# Side-chain substitutions in a minibinder against CyaY

The binding site on CyaY, an iron-sulfur cluster assembly protein from Buchnera aphidicola, posed a problem of mixed chemistry. Its strands displayed aromatic and aliphatic side chains close to acidic and basic ones, with more charges in the adjoining loops. A binder had to cover the nonpolar surface while leaving the polar groups with suitable partners or access to water.

Target sequence: MKINQSNFNIIYNKILFNIENYLDNFNSKNDIDYENNYQMMIISFSKTNKIIISKQESLKQIWLATRDNGYHFNYQNSNWICNRSKRNFWSILEESFYLQGKEKVNFKKFLK

Starting binder, 78 residues: MRKKVEDLTEEEYSERLEKATKKAAKKFGMPEEYVLWFVKMARGADEEAERALDELLRELGVNIDIEEFVRQVEEFLQ

Modelled complex:
Amino acid sequence: MKINQSNFNIIYNKILFNIENYLDNFNSKNDIDYENNYQMMIISFSKTNKIIISKQESLKQIWLATRDNGYHFNYQNSNWICNRSKRNFWSILEESFYLQGKEKVNFKKFLK
Amino acid sequence: MRKKVEDLTEEEYSERLEKATKKAAKKFGMPEEYVLWFVKMARGADEEAERALDELLRELGVNIDIEEFVRQVEEFLQ
Repeated sequence: MKINQSNFNIIYNKILFNIENYLDNFNSKNDIDYENNYQMMIISFSKTNKIIISKQESLKQIWLATRDNGYHFNYQNSNWICNRSKRNFWSILEESFYLQGKEKVNFKKFLK
Repeated sequence: MRKKVEDLTEEEYSERLEKATKKAAKKFGMPEEYVLWFVKMARGADEEAERALDELLRELGVNIDIEEFVRQVEEFLQ
């Protein structure tokens, strides 16, 4: 499927919905808060320990800020692939939950 | 003499980052969360993403490029 401006927002919003639904049903060891204003989703493990997911609509990219790094993903073959590392969005997000949140999540069902 | 950033515990780093973020937020007139976001997004940015970050800074009234923005924030972290 080719990505364009009209389907980019739909695809992005489905990603956020999937994360929200996952977290709503996730039996976490520690408190996890999230908020979503459609431009940005903030997942908080503490006041200063956050993951931020946002869109850059003009570039058709998903941007991810972890504690120590920023990542930029393009849509490639039904997957979101980091421009520099070539890693998948869901894999990096899993890693961030483990390293930052001390939580073992499983986002494999969201991979194509 | 202050510890170097690479030698800090997670708690010490968190405290220092919070102070640096508050100083930068005051200097640039933006929310603290935007300061952190800009710094982190700059670290992985290619040329297109850097230009997008520059434009976002300009929209917020910050008339320096993202490279200089990060440099000034990092000065507060030291």

All structures and binding effects described here were predicted by computation rather than measured. Each variant carried one binder substitution and was compared with the working design, the best design up to that point.

## The strand face around target Trp63

The first variant, p.Leu53Ala, shortened a helix 3 leucine that rested against target Trp63. It was predicted to weaken binding greatly. No reliable pose emerged, but alanine probably could not reach far enough to cover the indole ring.

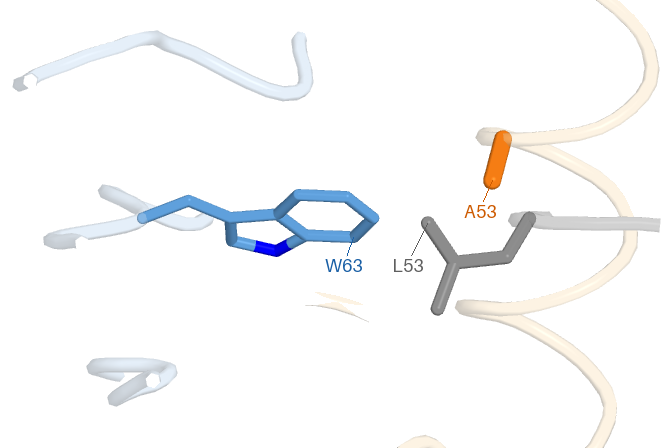
Binder p.Leu53Ala beside target Trp63, with the old side chain in gray, the new one in orange and the target residue in blue. Here and below, any dashes link polar atoms that lie close in one sampled model; the discussion ignores those that don't recur across predictions.

In p.Leu53Tyr, the same contact with target Trp63 was given to an aromatic residue. This variant came out far behind in the prediction. Its placement was uncertain, and the rigid phenol may have fitted poorly in a space that held a branched leucine.

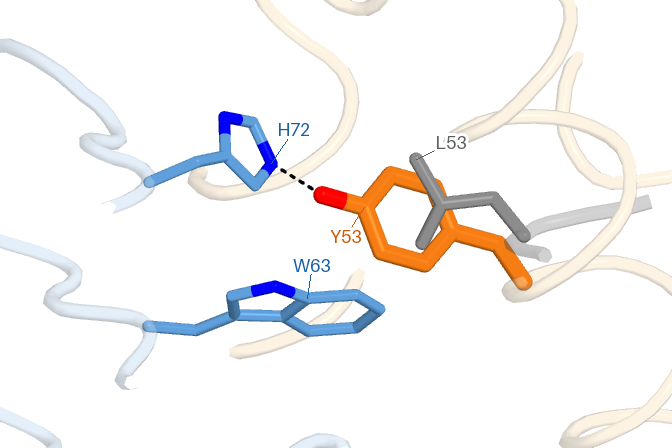
Binder p.Leu53Tyr with target Trp63 and His72.

The substitution p.Met41Tyr replaced a helix 2 methionine that lay against target Trp63, Ala65, Gly70 and His72 and hydrogen-bonded to His72 through its backbone. It was predicted to be very harmful. The complex could not be modelled with confidence; plausibly, flexible methionine followed this surface in a way that a ring could not.

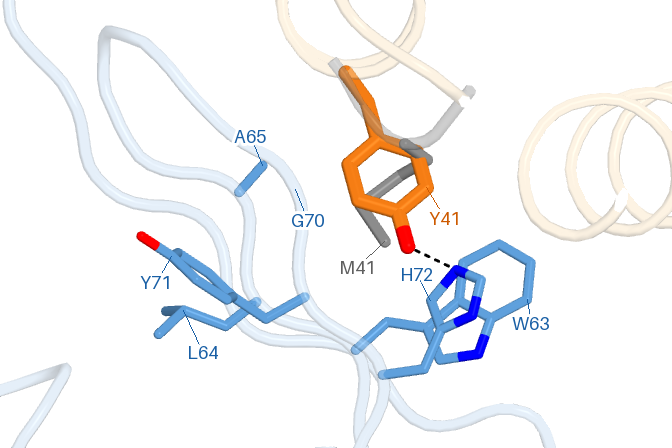
Binder p.Met41Tyr among target Trp63, Leu64, Ala65, Gly70, Tyr71 and His72.

## The binder loop and helix 3, near target His72 and Trp63

Binder Ala45, in a loop, only grazed target His72. Its replacement in p.Ala45Asn was predicted to weaken binding. With no dependable pose to inspect, a lack of room for the amide remained only a possibility.

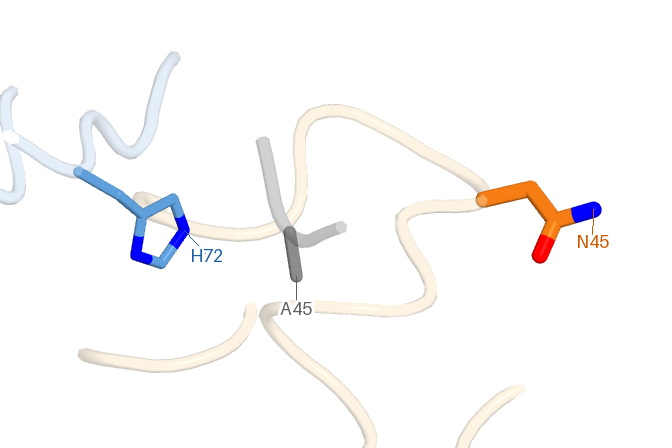
Binder p.Ala45Asn, laid onto the earlier design's pose, near target His72.

The variant p.Ala45Gln put a longer, more flexible amide at the same spot beside target His72. It came out behind in the prediction. Its contacts were unresolved, leaving no sign that the added reach found a partner.

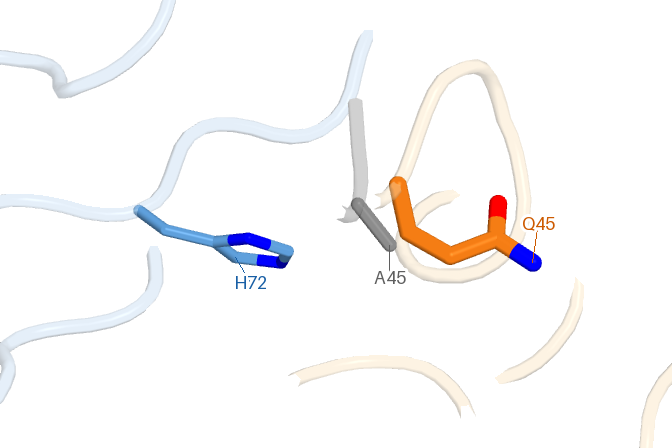
Binder p.Ala45Gln near target His72.

With p.Ala45Leu, the small neighbour of target His72 became a larger hydrocarbon. This was predicted to be harmful, again without a trustworthy pose. Since polar and nonpolar replacements had both lost ground, size or loop conformation seemed a likelier constraint than polarity.

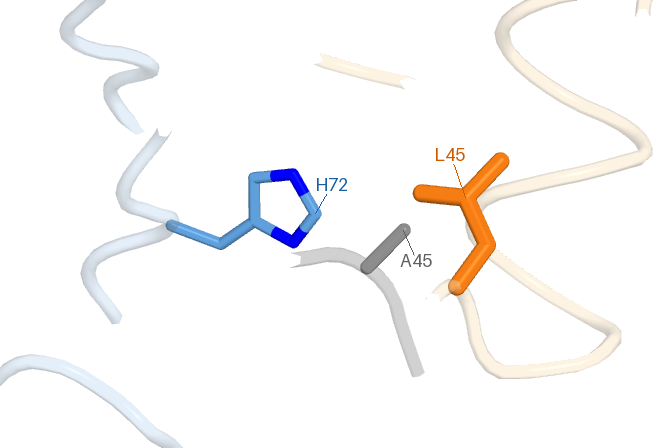
Binder p.Ala45Leu near target His72.

In helix 3, p.Leu53Phe exchanged the leucine on target Trp63 for a ring without tyrosine's hydroxyl. Predicted binding fell sharply, and the starting sequence remained the working design. The binding geometry was unclear, but the hydroxyl alone now seemed unlikely to explain the tyrosine result.

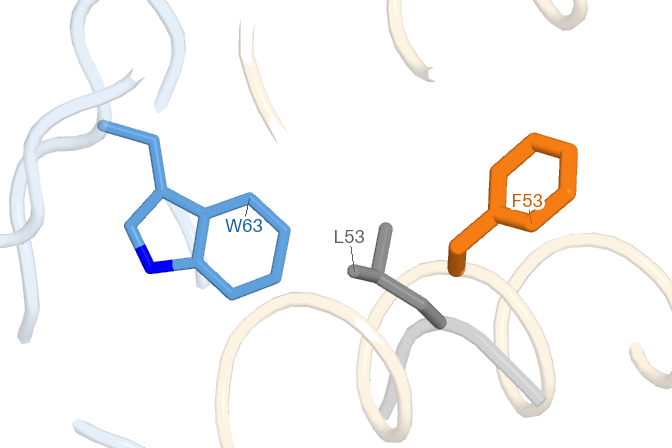
Binder p.Leu53Phe, laid onto the earlier design's pose, with target Trp63.

## Carboxylates from helix 2 to helix 3

The substitution p.Glu33Asp removed one methylene from a helix 2 glutamate that had no consistent contact with the target. It was predicted to strengthen binding greatly and was carried forward. Asp33 formed a salt bridge with target Lys50 and packed against Lys50 and Ile42, despite lying near the like charge of target Glu35. The shorter side chain probably held its carboxylate in place with less freedom to lose. Elsewhere, binder Glu18 met target Thr48 and binder Trp37 gained a hydrogen bond to target Ser54, while binder Lys40 lost one to the backbone of target Thr66.

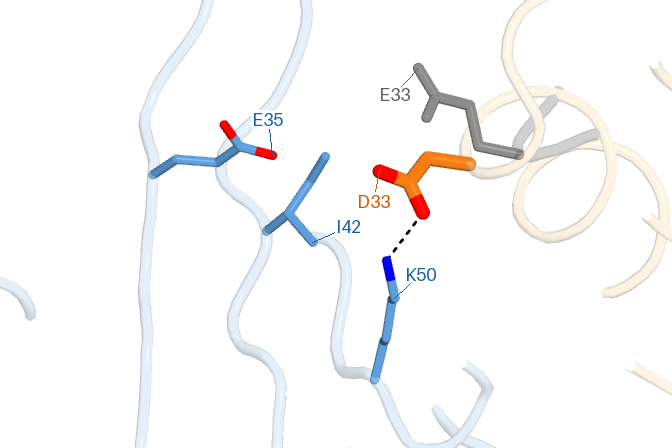
Binder p.Glu33Asp with target Glu35, Ile42 and Lys50.

The same shortening in helix 3, p.Glu48Asp, altered a glutamate that leaned on target Leu59. It came out far behind the new working design in the prediction. No pose was secure, although glutamate's extra methylene may have supplied nonpolar contact that aspartate could not.

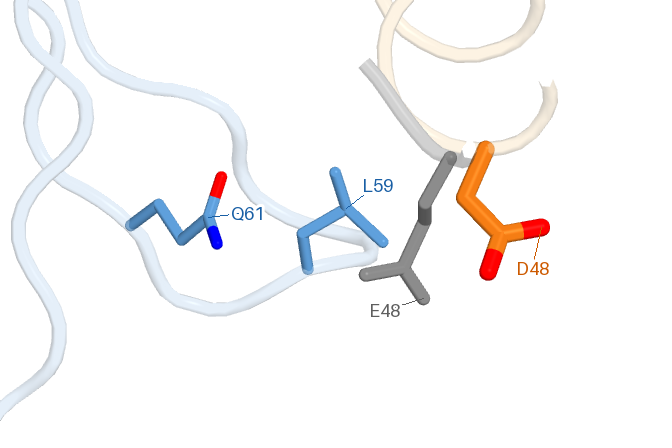
Binder p.Glu48Asp with target Leu59 and Gln61.

In the binder loop, p.Asp46His replaced an aspartate that made only glancing contact with target Asn83. It was predicted to be very harmful and left the binder's position in doubt. So light a contact did not explain the effect; a role for aspartate in shaping the loop was possible.

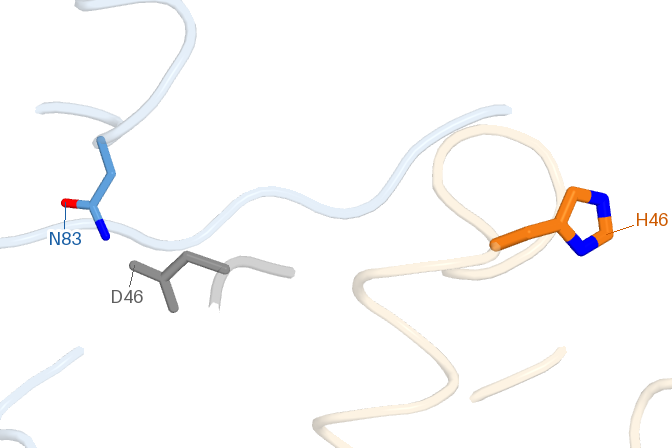
Binder p.Asp46His, laid onto the earlier design's pose, near target Asn83.

The variant p.Leu53Asp placed a charge where leucine had covered target Trp63. Binding was predicted to be much weaker. Asp53 still touched the ring, but the backbone of binder Met41 lost its hydrogen bond to target His72. Stripping water from a carboxylate is costly, and the four replacements together suggested a need for both leucine's shape and its nonpolar character.

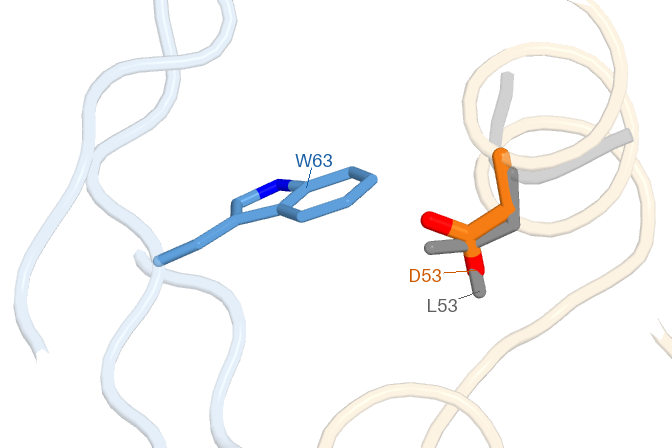
Binder p.Leu53Asp with target Trp63.

## The edge bearing target Lys47 and Lys50

In helix 1, p.Glu18Gln neutralized a glutamate that formed a salt bridge with target Lys47 and lay against target Thr48. The variant fell far behind in the prediction. Gln18 kept the Thr48 contact without the salt bridge, and binder Asp33 was no longer close to target Glu35. Because glutamine nearly matches glutamate in size, the missing charge was the likely cause.

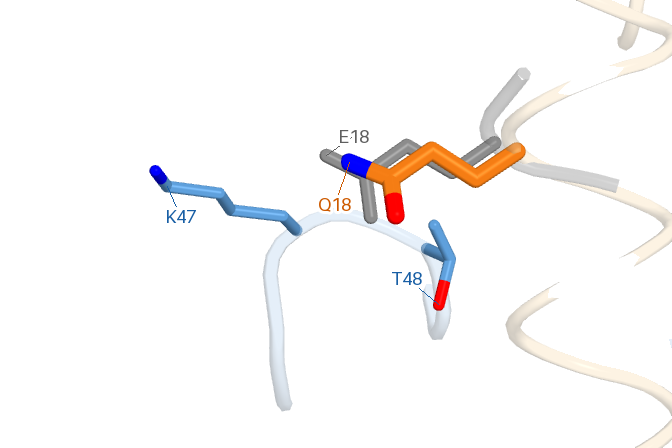
Binder p.Glu18Gln with target Lys47 and Thr48.

The substitution p.Glu18Thr made this partner of target Lys47 and Thr48 short, branched and neutral. It was predicted to weaken binding. Thr18 had no salt bridge and scarcely reached target Thr48. This again pointed to the charge, though the contacts did not explain why threonine cost less than glutamine.

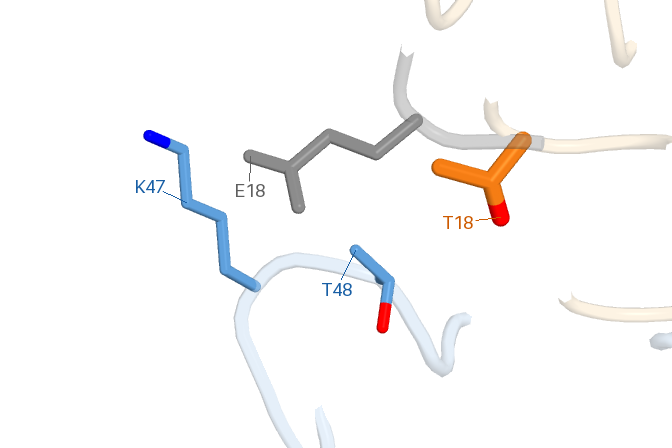
Binder p.Glu18Thr with target Lys47 and Thr48.

A charge reversal, p.Asp33Lys, replaced the aspartate that paired with target Lys50 and touched Ile42 near Glu35. It was predicted to be harmful. Lys33 merely brushed target Ile42, and packing was lost between binder Glu18 and target Thr48 and between binder Ala49 and target Trp63. Binder Lys40 regained its bond to the target Thr66 backbone, and binder Ala52 its contact with target Gln56, but these apparently did not compensate. A short acid seemed to suit this position best.

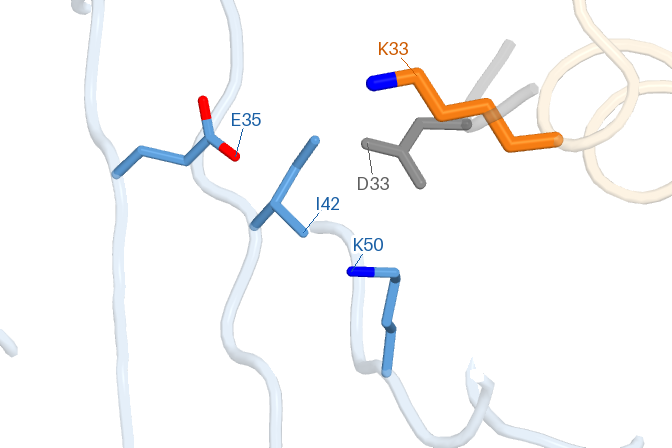
Binder p.Asp33Lys with target Glu35, Ile42 and Lys50.

## The target loop at Arg67 and Asp68

In helix 2, p.Arg43Lys exchanged an arginine that hydrogen-bonded to the backbone of target Asp68. The variant came out ahead in the prediction and became the working design, retaining Asp33. Lys43 kept the same charge and the same bond, so the contacts offered no explanation for the gain.

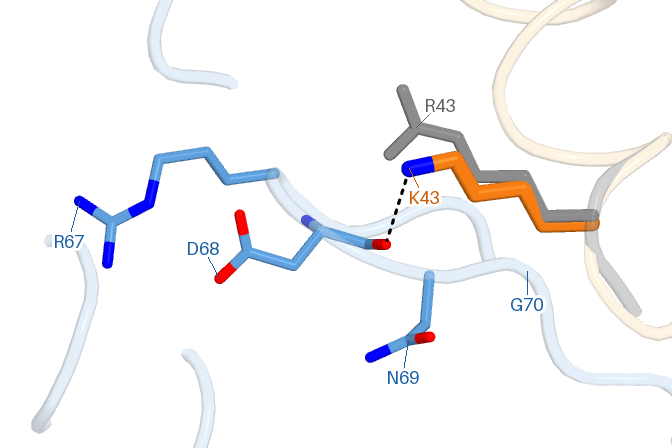
Binder p.Arg43Lys with target Arg67, Asp68, Asn69 and Gly70.

The substitution p.Lys40Trp replaced a helix 2 lysine that lay on target Ala65 and Arg67, hydrogen-bonded to the Arg67 backbone and shared a backbone-to-backbone bond with target Gly70. It was predicted to be helpful and was kept. Trp40 spread across target Lys50, Ala65, Thr66, Arg67 and Asp68, hydrogen-bonded to Asp68 and preserved the Gly70 bond. The indole probably helped by covering more surface and removing a positive charge near two basic target residues.

Neighbouring contacts also shifted. Binder Tyr13 gained packing against target Arg67 and a hydrogen bond to Asp68, while binder Lys43 traded its bond to target Asp68 for packing. Hydrogen bonds from binder Ser14 to target Thr48 and from the binder Met41 backbone to target His72 disappeared.

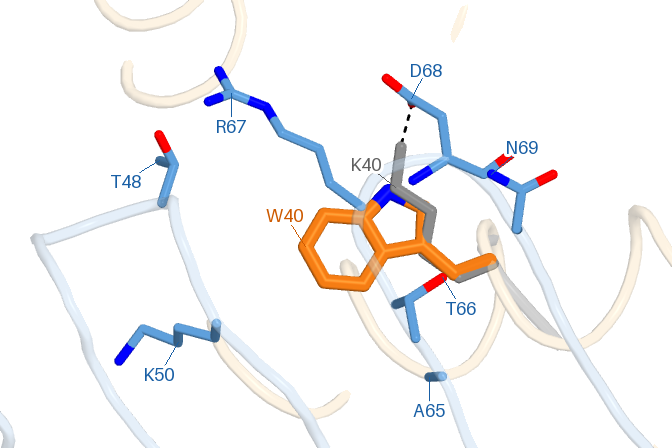
Binder p.Lys40Trp among target Thr48, Lys50, Ala65, Thr66, Arg67, Asp68 and Asn69.

## The strand face at target Ser54 and the loop at Asn83

The variant p.Trp37Leu replaced a helix 2 tryptophan that covered target Met40, Ile52, Ser54 and Trp63 and hydrogen-bonded to Ser54. It was predicted to weaken binding severely. Leu37 reached only target Met40 and Ser54, without the hydrogen bond, suggesting that both the breadth and the polar NH of the indole mattered. Binder Tyr13 also lost its bond to target Asp68, and binder Asp33 its packing on target Lys50. Binder Ser14 regained its bond to target Thr48 and binder Lys22 no longer lay near target Lys47, apparently too little to offset the losses.

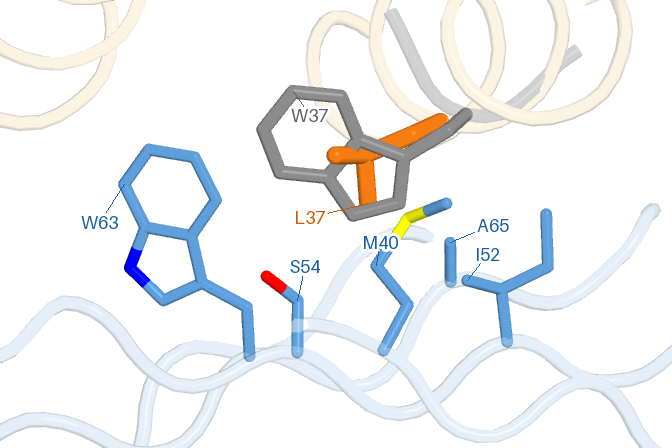
Binder p.Trp37Leu with target Met40, Ile52, Ser54, Trp63 and Ala65.

With p.Asp46Ser, a small neutral residue replaced the loop aspartate that skimmed target Asn83. This was predicted to be harmful. Ser46 had no persistent target contact, and the backbone of binder Gly44 lost a hydrogen bond to target His72. Together with the histidine result, this suggested that aspartate helped to position the nearby backbone.

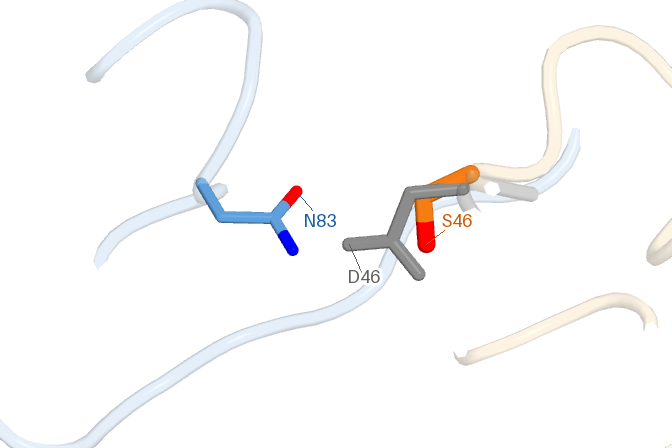
Binder p.Asp46Ser near target Asn83.

## The interface as a whole

The best design combined p.Glu33Asp, p.Arg43Lys and p.Lys40Trp. It came out far ahead of the start in the prediction, with a confidently modelled interface.

Final sequence: MRKKVEDLTEEEYSERLEKATKKAAKKFGMPEDYVLWFVWMAKGADEEAERALDELLRELGVNIDIEEFVRQVEEFLQ

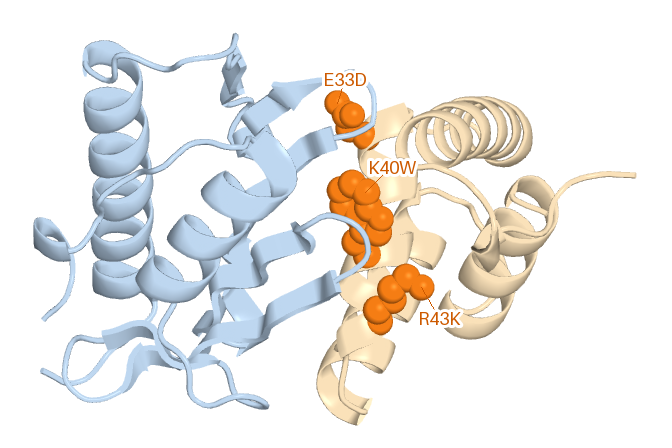
The final complex, with the target in pale blue, the binder in pale orange and side chains that differ from the start as orange spheres.

The predictions favored a binder whose helix 2 carried the interface: tryptophan at 37 over target Met40, Ile52, Ser54 and Trp63, tryptophan at 40 along target Ala65 to Asp68, and flexible methionine at 41 between target Trp63 and His72. From helix 3, they favored leucine at 53 on target Trp63 and the full length of glutamate at 48 on target Leu59.

Around this core, the preferred residues were a short acid at binder position 33 for target Lys50, glutamate at 18 near target Lys47 (although the final model showed packing there without a salt bridge), and lysine at 43 beside target Asp68. The predictions argued against smaller, aromatic or acidic replacements for binder Leu53, tyrosine at 41 and leucine at 37. They also disfavored enlarging binder Ala45 or replacing Asp46, even though these loop residues hardly met the target.